# A nanobody against a FeoA-like domain

The starting design was a nanobody that set all three CDR loops against a ferrous iron transporter FeoA-like domain-containing protein from Bacillota. CDR1 and CDR2 covered a largely hydrophobic patch where a helix met strands, while CDR3 lay along that helix and reached toward another.

Target: MSLSEIQIGQEATVRKIDLNLQTMHRLRALGMLEGTKVKVIQKKKNGTLVINLRGTRFALGKQISQNIEVSV

Starting nanobody: QVQLAETGGGLVQPGGARTLSCAASESVSSFLVMGWYRQAPGKPRELVAEINIFGDTNYGDSLKGRFTISRDNAANTVNLQMNNLAPEDTALYYCNAALLRDDEILDYWGQGTQVTVSS

Folding the sequences together gives this model.
Amino acid sequence: MSLSEIQIGQEATVRKIDLNLQTMHRLRALGMLEGTKVKVIQKKKNGTLVINLRGTRFALGKQISQNIEVSV
Amino acid sequence: QVQLAETGGGLVQPGGARTLSCAASESVSSFLVMGWYRQAPGKPRELVAEINIFGDTNYGDSLKGRFTISRDNAANTVNLQMNNLAPEDTALYYCNAALLRDDEILDYWGQGTQVTVSS
Repeated sequence: MSLSEIQIGQEATVRKIDLNLQTMHRLRALGMLEGTKVKVIQKKKNGTLVINLRGTRFALGKQISQNIEVSV
Repeated sequence: QVQLAETGGGLVQPGGARTLSCAASESVSSFLVMGWYRQAPGKPRELVAEINIFGDTNYGDSLKGRFTISRDNAANTVNLQMNNLAPEDTALYYCNAALLRDDEILDYWGQGTQVTVSS
């Protein structure tokens, strides 16, 4: 399932990032690797997802969050 | 627009040391990743070192233990300490920073600073 489908307040585990190589490299450099846990904090009307990764909040647009495969 | 300015390049003797600094127009602690790349003539640009927003570092394979990246929040710089320099380290060194804006990861590059190790 994609990160964009995770409910507010739920934690998910990253399984695969299915984005262009440059974006994938940057997310991996941030520490978003297979097995990394992220928590969905907020979903905005425009599809933007606010996540918590290692105690820091990031806003991910729909195009990014839809292409991050996760498990719960 | 984010601006990056490198300083510290120049001519250095083999075995010498040099510190490169990259100043940014925004807080260096706000970037997802900042780092240093280098390019020698006729070669592809290669990663030298990077530091992410959490302070984790990653280095290029050929640089083992000779180079150190750090972030100085007070000076608002990201620094590359280079030790035991050799002629193969001669290259144009670029500062890079990545910022997350909406659905994009935006990359910014400095103009580069030349490091030349004389034989």

All structures and binding outcomes here are computed predictions, and none comes from an assay. Numbering is sequential along each chain, rather than by an antibody scheme. Mutations always refer to the binder, and each variant was built on and compared with the current lead, initially the starting design.

## CDR3 and the target helices

The mutation p.Asp103Pro was predicted to be severely damaging. Binder Asp103 had rested against target Gly61 and Gln63 and hydrogen-bonded to the backbone of Lys62, Gln63 and Ile64. The variant had no reliable docked position, plausibly because proline cannot offer those side-chain bonds and also constrains the loop.

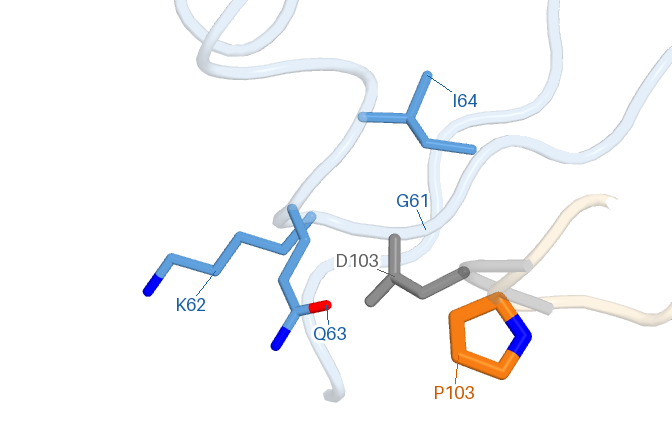
The p.Asp103Pro site beside target Gly61, Lys62, Gln63 and Ile64, with the old side chain gray, the new one orange and target residues blue. Each close-up shows one of several predicted models, with close polar atoms joined by dashes; only those that persist from model to model count as bonds in the text.

With p.Ile105Tyr, predicted binding was greatly reduced. The isoleucine had nestled against target Thr23, Arg26 and Leu27, whereas the tyrosine variant could not be placed with confidence. A long aromatic side chain probably did not fit this stretch of helix.

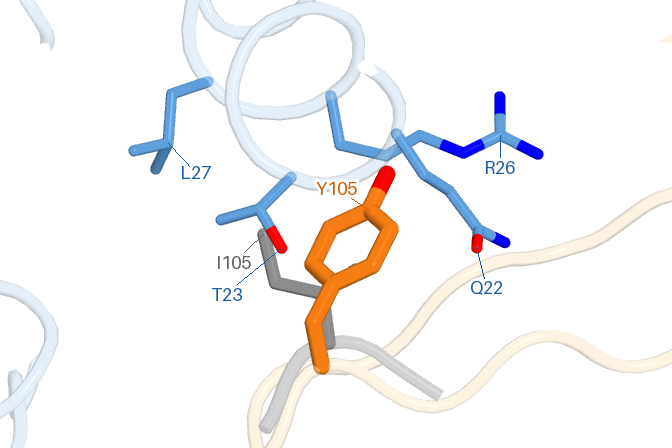
The p.Ile105Tyr variant overlaid on the earlier pose, near target Gln22, Thr23, Arg26 and Leu27.

## CDR1, CDR2 and their surroundings

The p.Asn52Asp/p.Asp56Ala variant was expected to be a much weaker binder. In CDR2, Asn52 had hydrogen-bonded to the backbone of target Ala29, and Asp56 had formed a salt bridge with target Arg54. Aspartate lacks the amide donor and alanine lacks the charge, so either might explain why no dependable complex emerged.

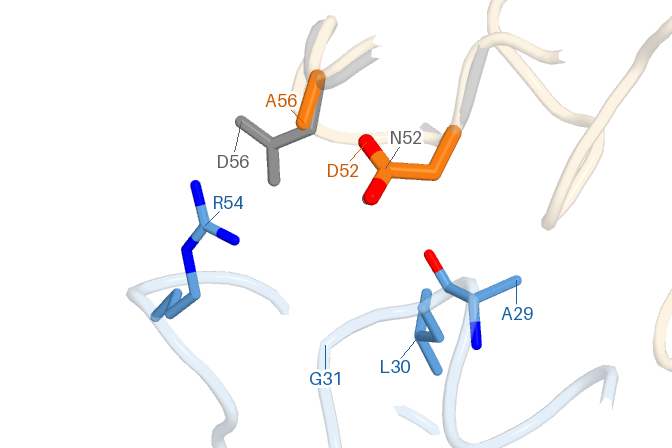
The p.Asn52Asp/p.Asp56Ala variant superimposed on the earlier pose, with target Ala29, Leu30, Gly31 and Arg54.

Predicted binding improved with p.Val33Ile/p.Asn96Gln, which became the current lead. In CDR1, the larger Ile33 kept valine's contact with target Ala29 and also reached Arg26. In CDR3, Gln96 only grazed that arginine, to which Asn96 had hydrogen-bonded. Elsewhere, binder Leu100 gained packing on target Leu60, while binder Ala98 lost its contact with target Arg26 and binder Asp103 its bond to target Ile64. Better hydrophobic packing may have outweighed the losses, but neither mutation was tested alone.

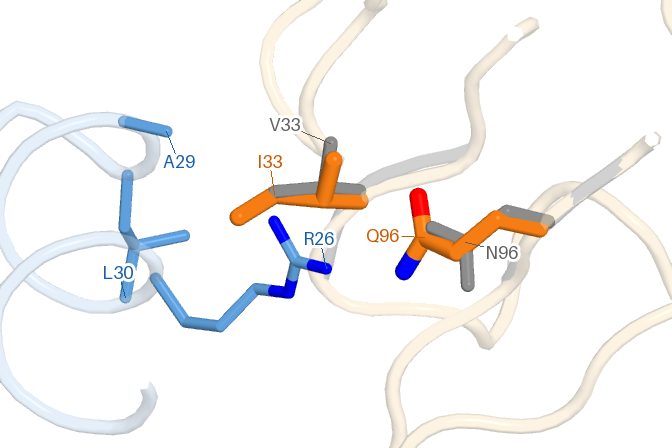
The p.Val33Ile/p.Asn96Gln sites with target Arg26, Ala29 and Leu30.

Combining p.Phe54Leu/p.Asp103Arg was predicted to be highly damaging. Binder Phe54 in CDR2 had lain against target Leu30, Leu53, Arg54, Thr56 and Phe58. Leucine offers less surface there, and arginine at 103 cannot accept hydrogen bonds from the target backbone as aspartate did. The docking became uncertain, and either change could have been responsible.

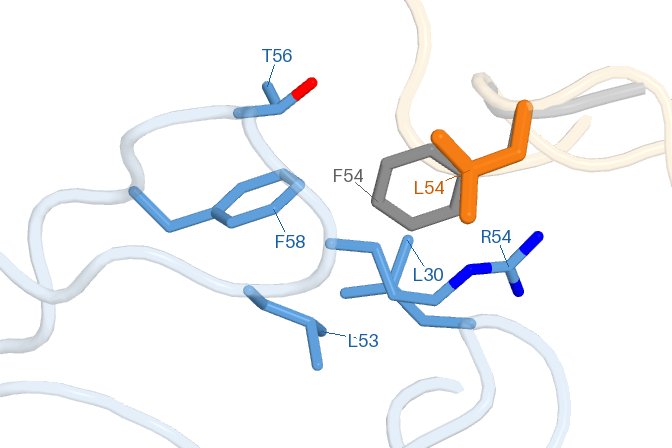
The p.Phe54Leu mutation laid onto the earlier pose, among target Leu30, Leu53, Arg54, Thr56 and Phe58.

For p.Phe54Met/p.Ile105Ser, predicted binding fell sharply. A flexible chain replaced the ring in the patch around target Phe58, and a small polar residue replaced the isoleucine beside target Leu27. No convincing pose remained, perhaps because both sites lost hydrophobic packing.

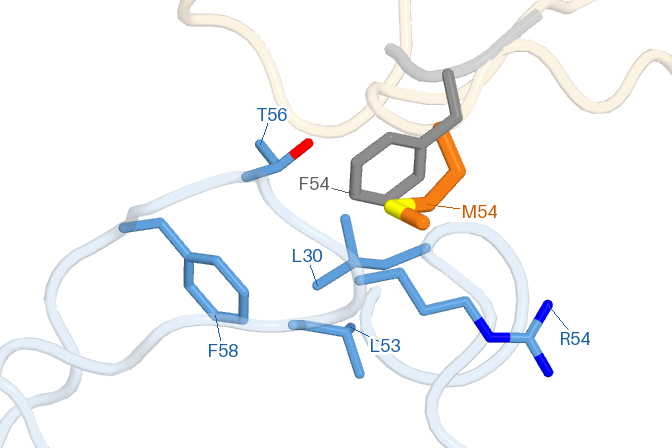
The p.Phe54Met mutation with target Leu30, Leu53, Arg54, Thr56 and Phe58.

The p.Glu50Gln variant was expected to be a far weaker binder. Glu50 in CDR2 had made only marginal contact with target Arg26 and Ala29, which hardly explains the loss of a reliable pose. Its negative charge may have mattered near the arginine.

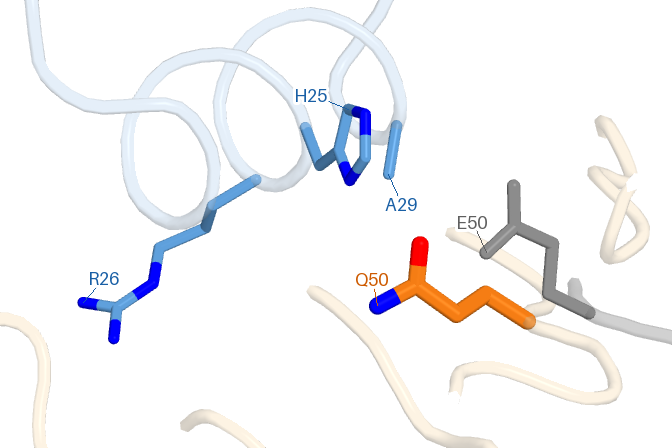
The p.Glu50Gln site near target His25, Arg26 and Ala29.

Predicted binding was reduced by p.Ile53Met. Methionine kept this CDR2 position's contact with target Phe58 and added Leu30, while binder Asp103 regained its bond to target Ile64. These gains do not account for the result, although a flexible side chain may cost more to order than a branched one.

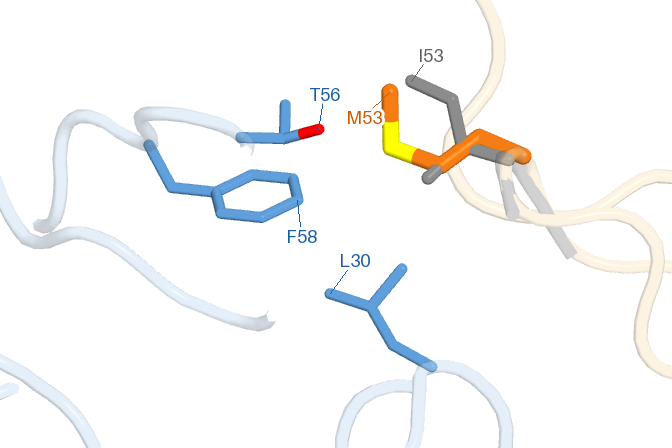
The p.Ile53Met site next to target Leu30, Thr56 and Phe58.

## CDR3 and the adjoining loops

The mutation p.Asp102Glu was predicted to be advantageous and was carried forward. Both residues made a backbone-to-backbone hydrogen bond with target Gly61, but the longer glutamate also packed against and hydrogen-bonded to target Thr48. That reach may have helped, though the contacts alone did not establish the cause.

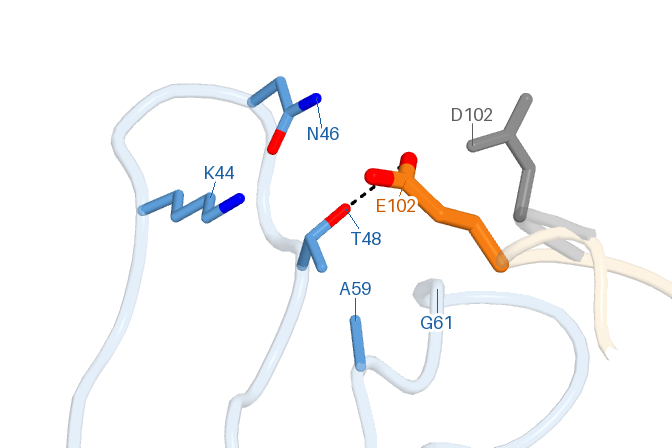
The p.Asp102Glu site with target Lys44, Asn46, Thr48, Ala59 and Gly61.

With p.Glu50Asp/p.Asp107Thr, predicted binding was much reduced. Asp107 in CDR3 had packed against and hydrogen-bonded to target Gln22 and formed a salt bridge with Arg26. Threonine removed that charge, while aspartate shortened the binder's other acid near Arg26. The complex could no longer be modelled reliably, and the two effects could not be separated.

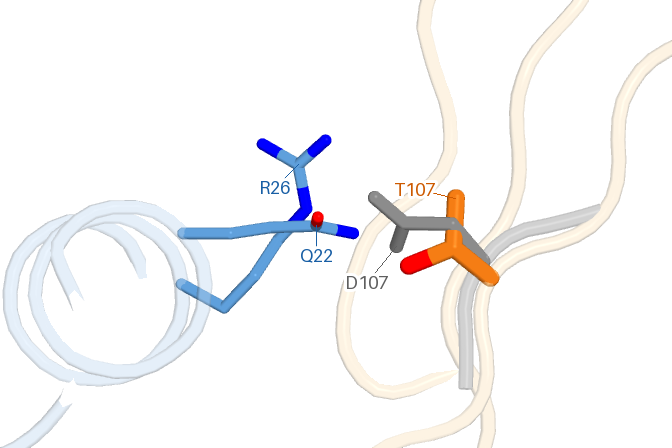
The p.Asp107Thr mutation overlaid on the earlier pose, beside target Gln22 and Arg26.

## Around target Phe58

The p.Leu32Ile variant was expected to be a stronger binder and became the current lead. Like leucine, isoleucine at this CDR1 position sat against target Leu30 and Phe58, while binder Ile33 lost its contact with target Arg26. No new contact explained the gain, but branching nearer the backbone may have improved the fit.

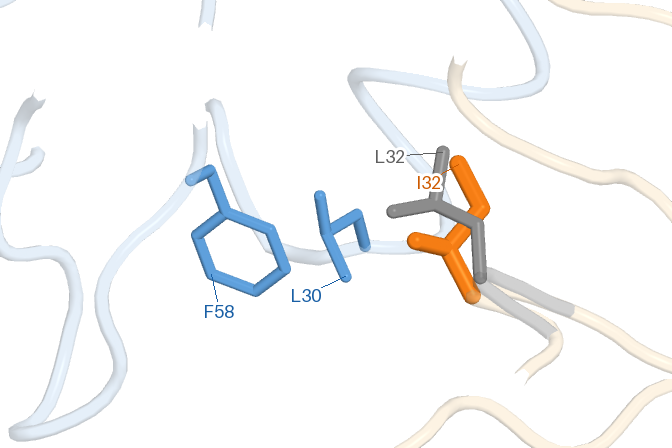
The p.Leu32Ile site against target Leu30 and Phe58.

The pair p.Ala98Gly/p.Leu100His was predicted to be very damaging. In the current lead's CDR3, Ala98 was again touching target Arg26, and Leu100 lay on target Phe58 and Leu60. The variant found no trustworthy pose. Glycine may have loosened the loop, or polar histidine may have suited the hydrophobic surface poorly.

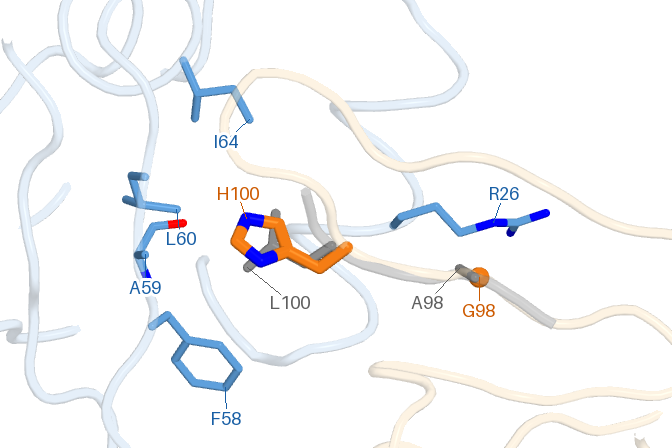
The p.Ala98Gly/p.Leu100His sites with target Arg26, Phe58, Ala59, Leu60 and Ile64.

Predicted binding dropped steeply with p.Phe54Asn. A small amide replaced the ring that had spanned the patch around target Leu30, Leu53 and Phe58, and the binder's placement became uncertain. This single mutation suggested that the aromatic packing mattered in its own right, consistent with the paired leucine and methionine variants.

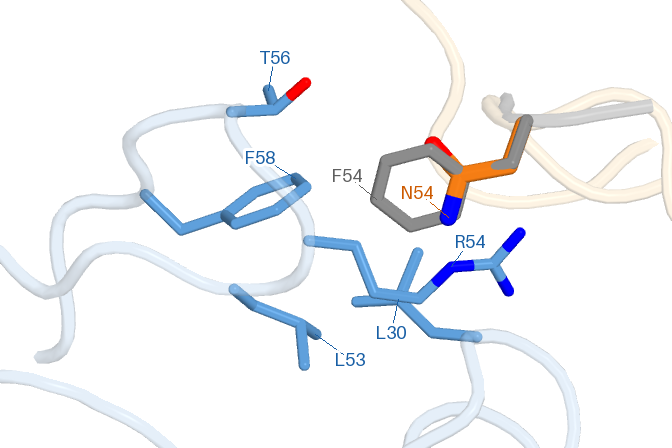
The p.Phe54Asn variant superimposed on the earlier pose, with target Leu30, Leu53, Arg54, Thr56 and Phe58.

## The middle of CDR3

Under p.Glu102Arg, predicted binding was essentially unchanged, so the current lead stayed. Glu102 had by then also formed a salt bridge with target Lys44. Arginine gave up both this and the target Thr48 contacts, but kept the backbone bond to Gly61 and packed against it. Those glutamate contacts were apparently dispensable.

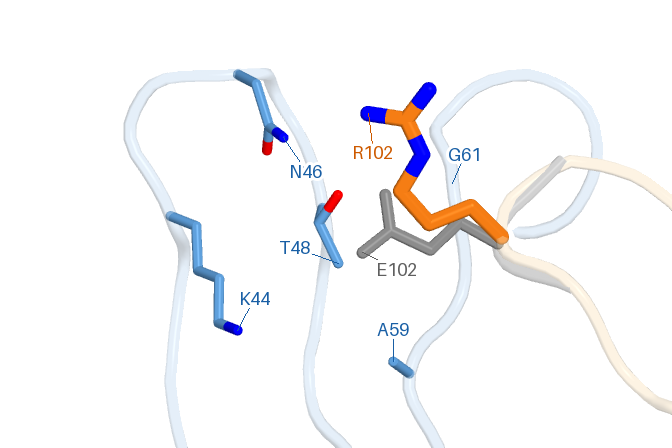
The p.Glu102Arg site near target Lys44, Asn46, Thr48, Ala59 and Gly61.

The mutation p.Glu102Thr was predicted to be tolerated, without displacing the current lead. Threonine kept the packing on target Thr48 and the backbone bond to Gly61, but made neither side-chain polar interaction. Since acidic, basic and neutral residues performed similarly, the earlier gain over aspartate had no simple explanation in contacts.

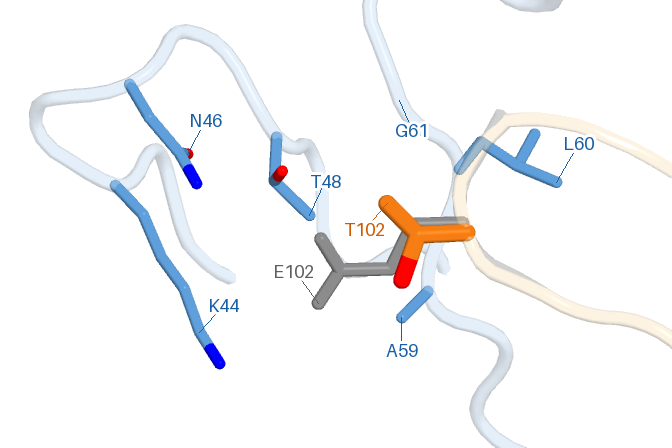
The p.Glu102Thr site with target Lys44, Asn46, Thr48, Ala59, Leu60 and Gly61.

Predicted binding stayed about level with p.Leu100Ile, which was not adopted. Isoleucine covered target Phe58 and Leu60 as leucine had, suggesting that either aliphatic shape suited them. Binder Ala98 and Asp107 lost their packing on target Arg26 and Gln22, respectively, at no evident net cost.

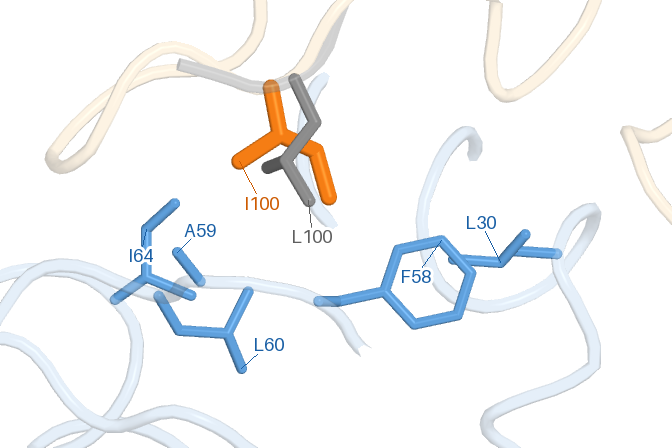
The p.Leu100Ile site beside target Leu30, Phe58, Ala59, Leu60 and Ile64.

The p.Glu104Met variant was expected to bind about as well as the current lead, which was retained. Both side chains merely brushed target Ile64, so this position probably contributed little.

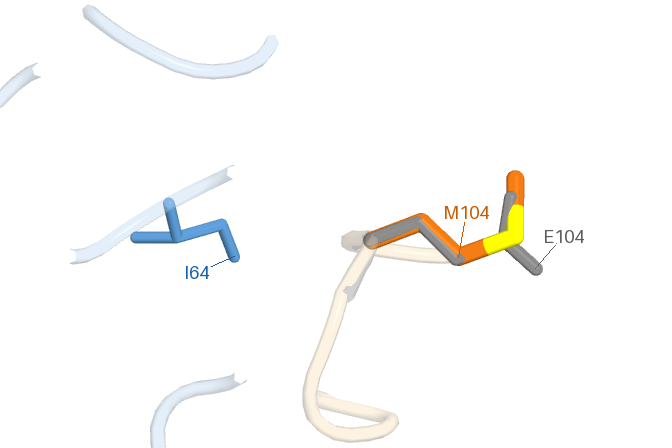
The p.Glu104Met site near target Ile64.

## The whole interface

The best design carried p.Leu32Ile/p.Val33Ile/p.Asn96Gln/p.Asp102Glu and was expected to be a much stronger binder than the start. Its confidently modelled interface also included a hydrogen bond from framework Tyr37 to target Arg26.

Final nanobody: QVQLAETGGGLVQPGGARTLSCAASESVSSFIIMGWYRQAPGKPRELVAEINIFGDTNYGDSLKGRFTISRDNAANTVNLQMNNLAPEDTALYYCQAALLREDEILDYWGQGTQVTVSS

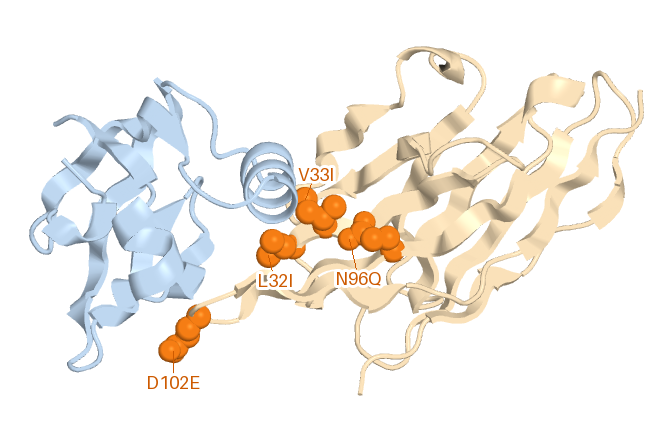
The final complex, with the target pale blue, the binder pale orange and side chains that differ from the start as orange spheres.

The predictions favored hydrophobic cover over target Ala29, Leu30, Phe58 and Leu60: phenylalanine at binder position 54, isoleucine at 32 and 53, and leucine or isoleucine at 100. Isoleucine at 33 was favored together with glutamine at 96. Against the helix bearing target Leu27, they favored isoleucine at binder position 105.

Around this packing, they favored binder Asp103 facing the target backbone at Lys62 and Gln63, and binder Glu50 near target Arg26. Keeping binder Asn52, Asp56, Ala98 and Asp107 also looked prudent, although each was changed only in a pair. Binder position 102 accepted glutamate, arginine or threonine with its backbone bond intact, and 104 accepted methionine.

The changes to avoid, by these predictions, were losing the ring at binder position 54, proline at 103, tyrosine at 105, methionine at 53, and neutralizing Glu50.